Interviewer: How does the starting design, a nanobody, sit on its target, a GNAT family acetyltransferase from Williamsia?

Target: MPSAHGVVNPVSPRPSGHGPTTPNARVWVAHTPDQAVGMVCLTEYTRMPSPRTSAAGSWGYLGHLYVRPEYRGVGIGARLVDCLLHNAEVRGYRKVILSPSELSMPLYSRHGFTRDNDVMVRRL

Starting nanobody: EVQLVESGGGLVQAGESLRLSCAASGSSINFFLGGWYRQPPGKQREGVAAITADGSTEYAESVKGRFAISKANAKNTVYLQMNSLRPEDTAVYYCKVIDIYGTYWGQGTQVTVSS

Designer: Every complex here is modelled, and every binding outcome is a prediction rather than a measurement. Numbering runs sequentially along each chain, with no antibody scheme. The nanobody lies along a target helix, with its F32, L33 and I98 covering target R79, D82, C83 and H86. Its framework Y37 hydrogen-bonds to target H86 and E89, and its E58 forms salt bridges with target R26 and R91.

Interviewer: Before I put the nanobody substitutions F32W+T52S on the order sheet, do they hurt binding?

Designer: No, predicted binding improves greatly, making this the running best. In CDR1, W32 keeps phenylalanine's contacts with target R79 and C83 and adds G6, V7, I76 and L80, suggesting that the larger ring fills a mostly nonpolar patch. In CDR2, T52 grazes target W28, whereas S52 rests against P10.

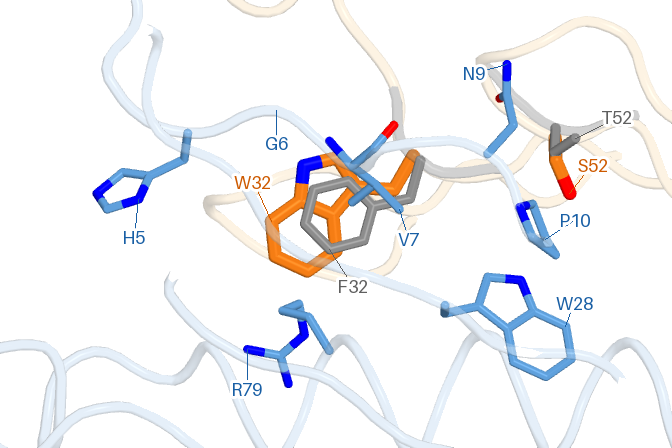
F32W+T52S near target G6, V7, P10 and R79, with old side chains gray, new ones orange and target residues blue. Dashes in these pictures mark polar contacts in a single prediction; some don't hold up in repeat predictions, and the text doesn't count them.

Interviewer: Might Y59R+I98P be expected to bind more poorly?

Designer: Yes, much poorer binding is expected. Y59 only skims target V90, but I98 in CDR3 sits against R79, D82 and C83. Proline may distort that loop, though the variant has no reliable placement to confirm it.

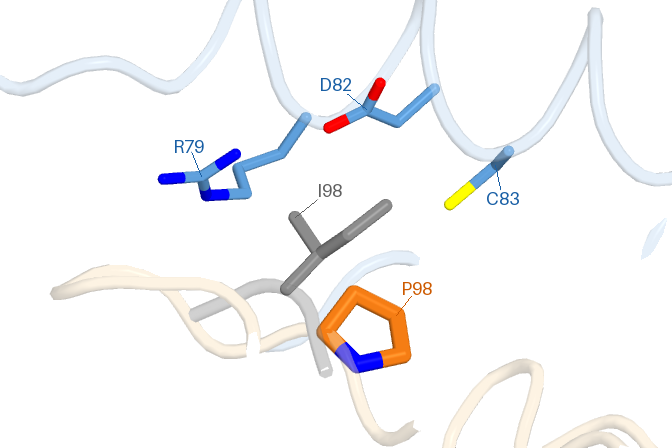
I98P beside target R79, D82 and C83.

Interviewer: Assess whether the reversion S52T damages binding.

Designer: It doesn't; predicted binding is stable, and S52 stays. Threonine touches target V8 in place of P10. Since this variant is the starting design with only F32W, the earlier gain belongs to tryptophan.

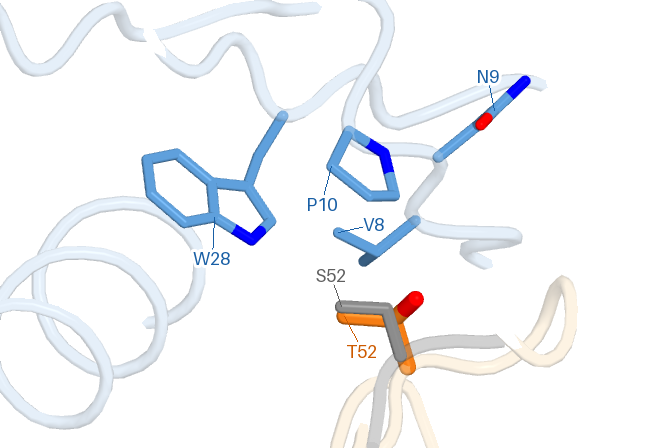
S52T near target V8, N9, P10 and W28.

Interviewer: State whether E58M+G102L is favourable or unfavourable.

Designer: Strongly unfavourable, by prediction. In CDR2, M58 lies against target N87, V90 and R91 but gives up the salt bridges. Binder position 102 just brushes target R79 either way. This step cannot separate the two substitutions.

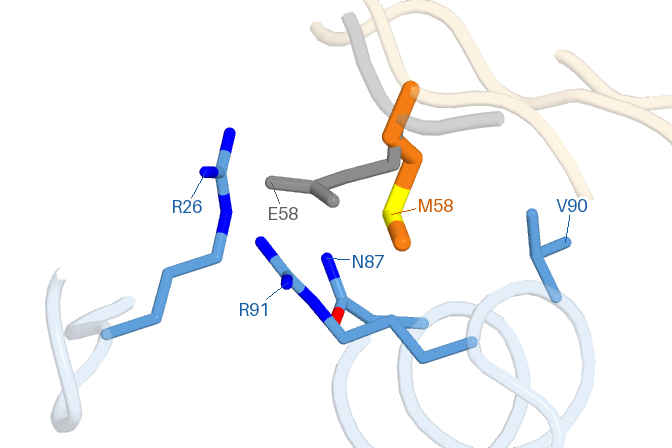
E58M among target R26, N87, V90 and R91.

Interviewer: Before I order D54W, does it hurt?

Designer: Yes, predicted binding suffers badly. D54 in CDR2 sits at the fringe of target N9, P10 and V11. The variant finds no convincing fit, so I can only infer that tryptophan is too bulky or upsets the loop.

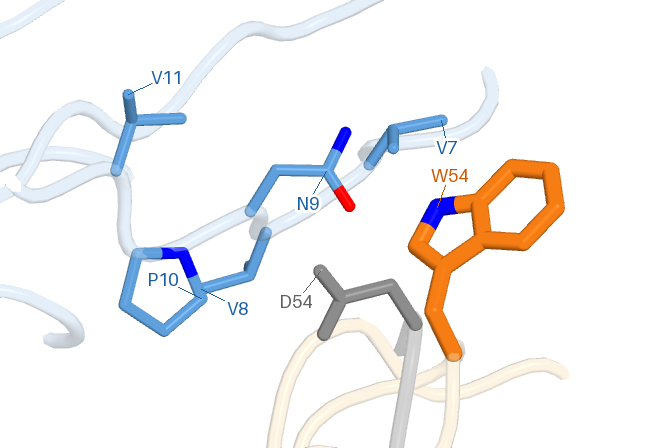
D54W alongside target V7 through V11.

Interviewer: Might E58I+G102I bind more poorly?

Designer: No; predicted binding is similar, so the running best stands. I58 trades the salt bridges for contact with target N87 and V90, while I102 still only brushes R79. Binder Y101 gains contact with target V74 and a backbone hydrogen bond to R79, which may compensate. Lost salt bridges alone therefore seem insufficient to explain E58M+G102L.

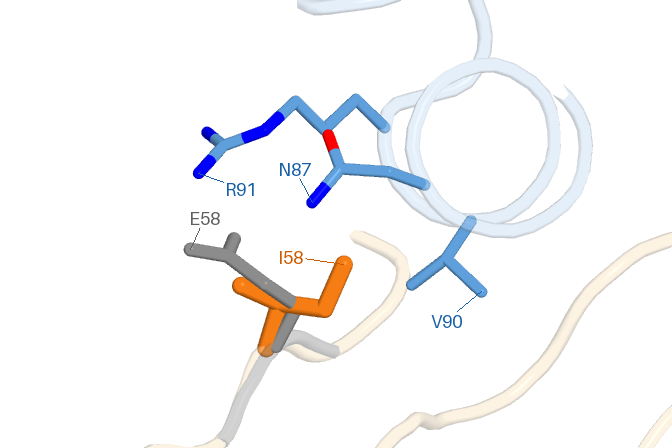
E58I near target N87, V90 and R91, with the old binder laid onto the new pose.

Interviewer: Assess whether G35L+K96N damages binding.

Designer: It does; computed binding falls sharply, with no dependable pose. Binder G35 lies at the edge of target H86, where leucine may not fit, and asparagine removes the charge binder K96 pairs with target D82. Either could be responsible.

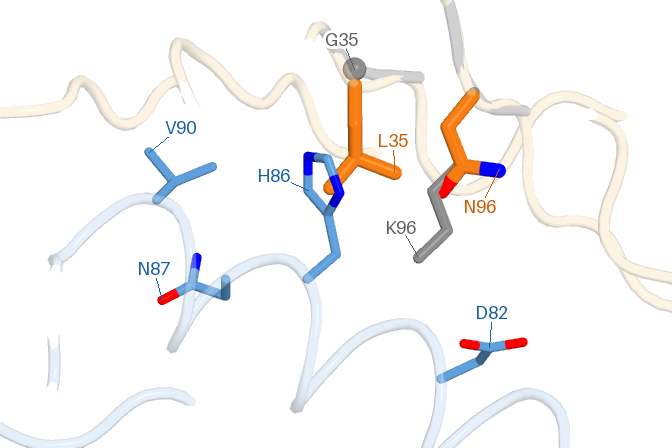
G35L+K96N near target D82 and H86, with the variant laid onto the earlier design's pose.

Interviewer: Is D99N+I100L+Y101R favourable or unfavourable?

Designer: Neither; the prediction is neutral, and these CDR3 substitutions are set aside. L100 settles against target I76, where I100 only skims S3 and R79. Binder N99, like the aspartate, grazes target R79, as R101 now does. The added contact brings no evident net gain.

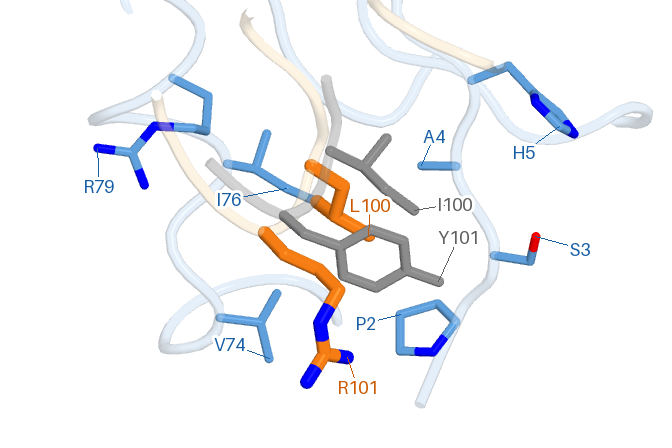
I100L+Y101R near target S3, I76 and R79.

Interviewer: Before W32A+I98T goes on the order sheet, does it hurt?

Designer: Yes, predicted binding suffers severely, and the variant cannot be placed reliably. Alanine removes the ring spanning target V7, I76 and L80, and threonine is smaller and more polar than the isoleucine against target C83. Both plausibly erode the hydrophobic centre.

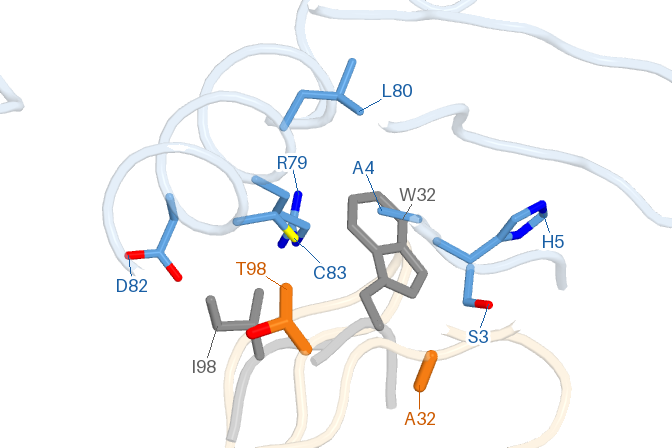
W32A+I98T near target R79, L80, D82 and C83.

Interviewer: Might L33F+G55A+E58W bind more poorly?

Designer: Yes, far poorer binding is expected. Binder L33 already meets target C83 and H86, E58 pairs with the target arginines, and G55 has no steady partner. The aromatics may crowd the interface, but without a credible pose the cause remains open.

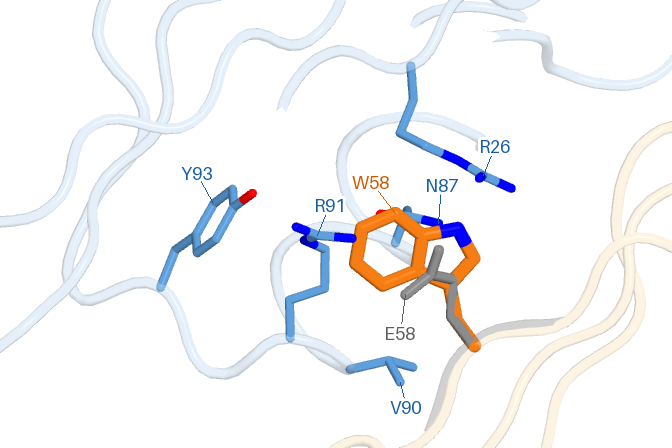
E58W near target R26, V90 and R91, with the variant laid onto the earlier design's pose.

Interviewer: Assess whether D99I+G102R+T103D damages binding.

Designer: It does; predicted binding suffers. Binder T103 hydrogen-bonds to target D82, whereas D103 puts a negative charge beside that acid, so repulsion is a likely cause. Binder positions 99 and 102 stay marginal to target R79, and a new backbone hydrogen bond from Y101 to that arginine does not rescue the variant.

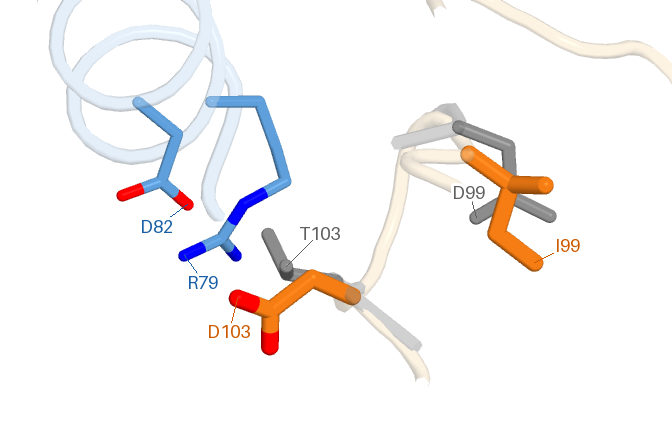
D99I+T103D beside target R79 and D82.

Interviewer: State whether I100L+Y101R+T103P is favourable or unfavourable.

Designer: Favourable in the prediction, and it becomes the running best. L100 again reaches target I76, and R101 grazes R79. P103 exchanges the hydrogen bond to target D82 for ring contact with R79 and D82. Elsewhere, binder N30 meets target H5, and binder S56 hydrogen-bonds to target N9. Since I100L+Y101R looks neutral alongside D99N, proline may be helping by stiffening CDR3, though no step isolates it.

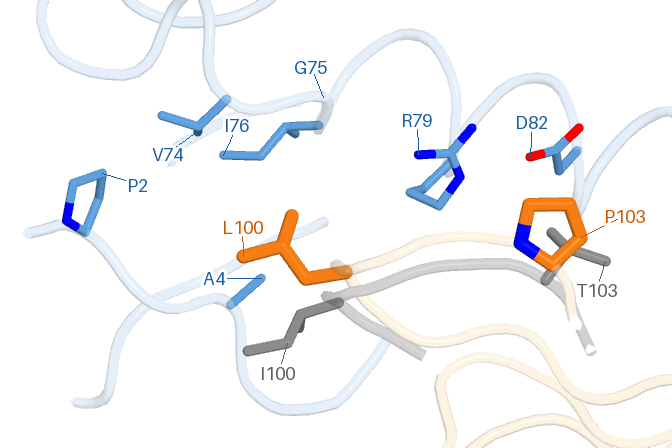
I100L+T103P near target I76, R79 and D82.

Interviewer: Before I order L33A, does it hurt binding?

Designer: No, it is actually predicted to help, and joins the running best. Alanine largely withdraws from target C83 and H86, but binder G34 gains a backbone hydrogen bond to H86, and binder A50 settles against target H86 and V90. Binder A49 loses its backbone bond to H86, and I98 its contact with target R79. I infer that a smaller side chain lets the helix seat more snugly.

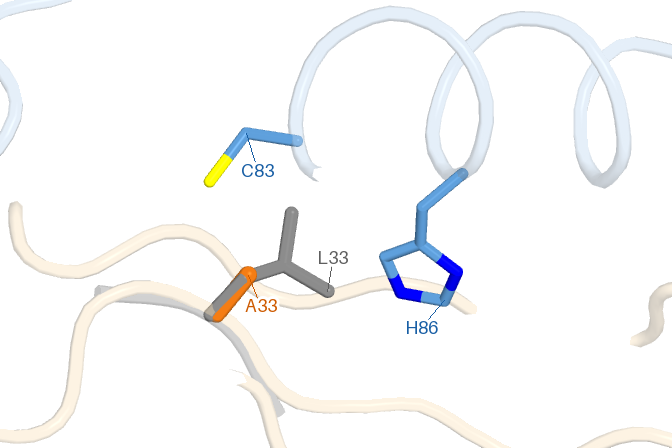
L33A facing target C83 and H86.

Interviewer: Might I98Q bind more poorly?

Designer: Yes, much poorer binding is expected. Isoleucine lies against target D82, C83 and H86, while glutamine yields no trustworthy pose. This lone substitution suggests that the site needs a compact hydrophobic side chain despite its polar neighbours.

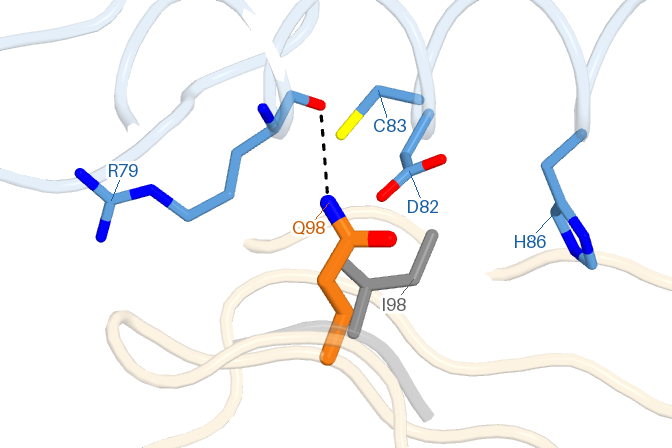
I98Q near target R79, D82, C83 and H86.

Interviewer: Assess whether N30H+W32Q+G102S damages binding.

Designer: It does; modelled binding weakens. H30 loses asparagine's hydrogen bond to the target A4 backbone and its contact with H5. Q32 touches target V7 and V8, bonding to the latter's backbone, but abandons tryptophan's helix contacts. S102 remains peripheral. Binder R101 gains a backbone bond to target R79, while L100 leaves target I76. The CDR1 losses seem the likeliest cause.

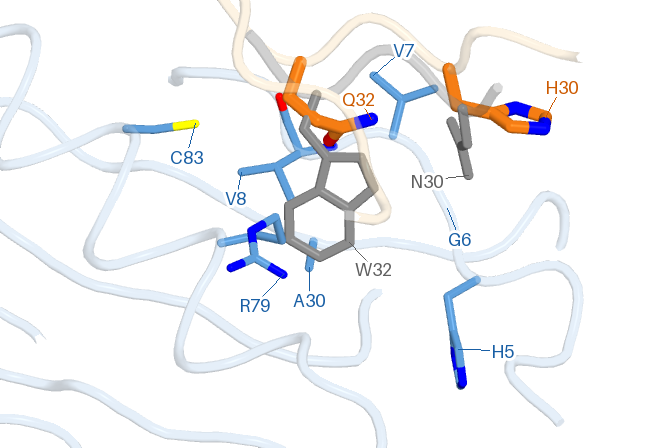
N30H+W32Q near target H5, V7, V8 and C83.

Interviewer: Is S56T+Y59F+L100M favourable or unfavourable?

Designer: Neither; it is predicted to be neutral and isn't kept. T56 loses a faint contact with target N9, and F59 skims V90 as tyrosine does. M100 lies along target V74, G75 and I76, perhaps offsetting the loss of leucine's backbone bond to R79.

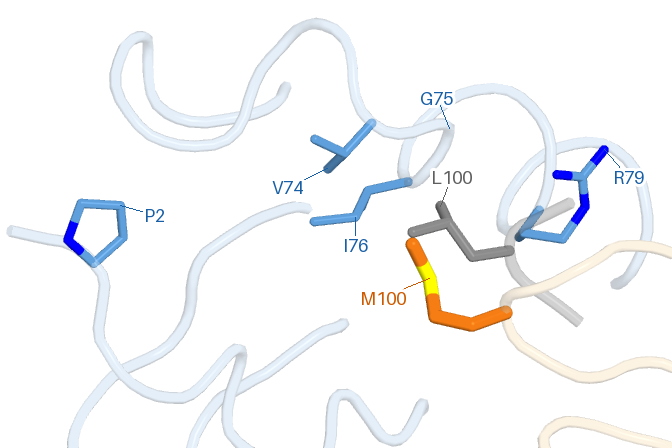
L100M near target V74, G75, I76 and R79.

Interviewer: Before I add E58D to the order, does it hurt?

Designer: No, the prediction is essentially neutral, and E58 stays. The shorter acid keeps the salt bridge to target R26 and still touches R91. It loses the bridge to R91 but hydrogen-bonds to target N87, apparently an even trade.

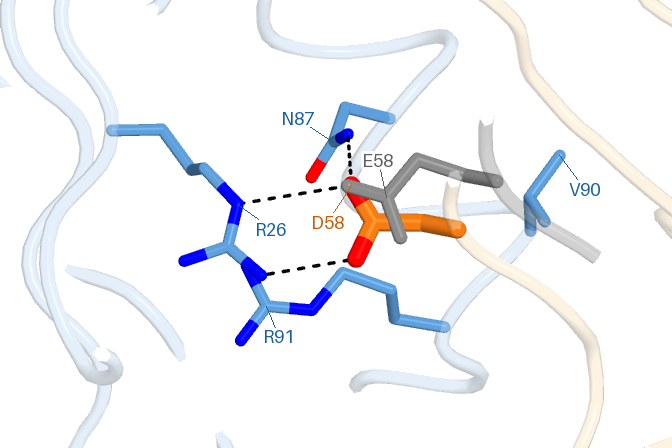
E58D among target R26, N87, V90 and R91.

Interviewer: Might Y59T+I98D+P103G bind more poorly?

Designer: Yes, a large loss is expected, with no reliable pose. Binder Y59 is marginal to target V90, but D98 would put an acid where isoleucine meets target D82, and G103 removes the proline resting there. Repulsion and a looser loop are both plausible.

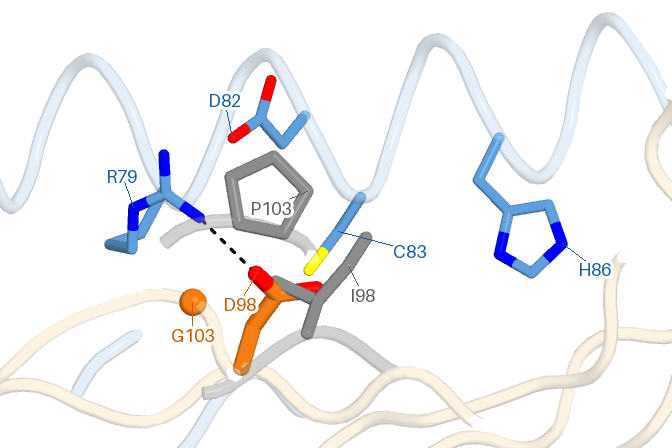
I98D+P103G near target R79, D82, C83 and H86.

Interviewer: Assess whether W32I+I98E damages binding.

Designer: It does; predicted binding suffers greatly, and no convincing complex emerges. Isoleucine probably cannot span target V7 and the helix as tryptophan does, and E98 would bring like charge towards target D82. Their shares cannot be separated.

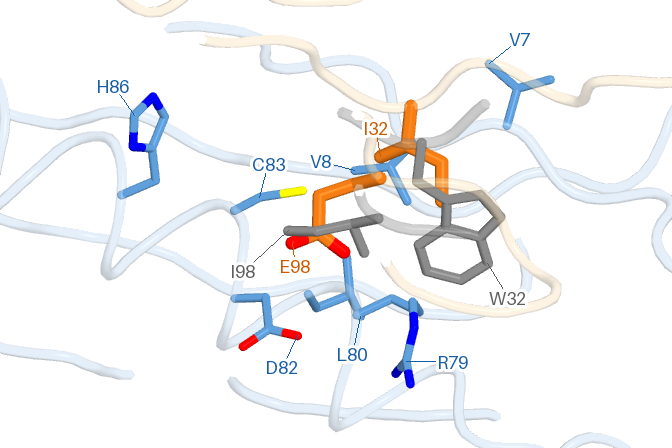
W32I+I98E near target V7, L80, D82 and C83.

Interviewer: Which design is best overall?

Designer: The one carrying F32W+L33A+T52S+I100L+Y101R+T103P. It is predicted to bind far better than the start, with a confidently modelled interface.

Its sequence: EVQLVESGGGLVQAGESLRLSCAASGSSINFWAGGWYRQPPGKQREGVAAISADGSTEYAESVKGRFAISKANAKNTVYLQMNSLRPEDTAVYYCKVIDLRGPYWGQGTQVTVSS

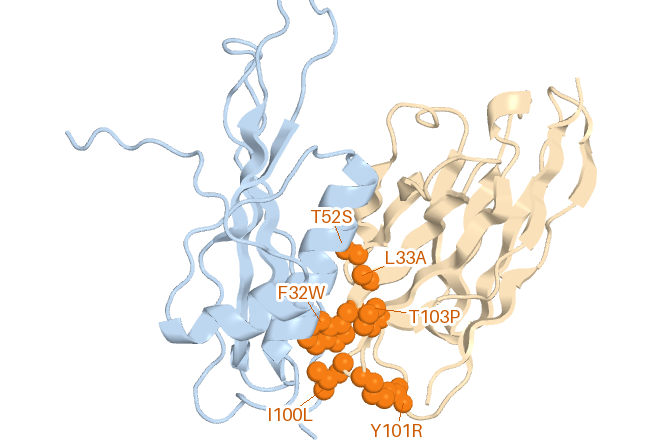
The whole final complex, with the target pale blue, the binder pale orange and side chains that differ from the start as orange spheres.

Interviewer: What does this target want from a binder?

Designer: The predictions favour close hydrophobic coverage of the target helix from I76 to R91. On the binder, that means tryptophan at 32 to bridge the helix and the target's N-terminal loop, isoleucine at 98, and a small residue at 33, with G34 and Y37 hydrogen-bonding to target H86. Leucine or methionine suits 100, and proline at 103 is favoured in combination with L100 and R101. Either acid serves at 58, although its salt bridges appear dispensable in one combination.

The predictions disfavour polar residues or proline at 98, smaller replacements for W32, tryptophan at 54, added bulk at 33 or 35, and acids facing target D82, and they suggest keeping binder K96 opposite that aspartate. Of these warnings, only I98Q and D54W rest on single substitutions; the rest are inferred from combinations.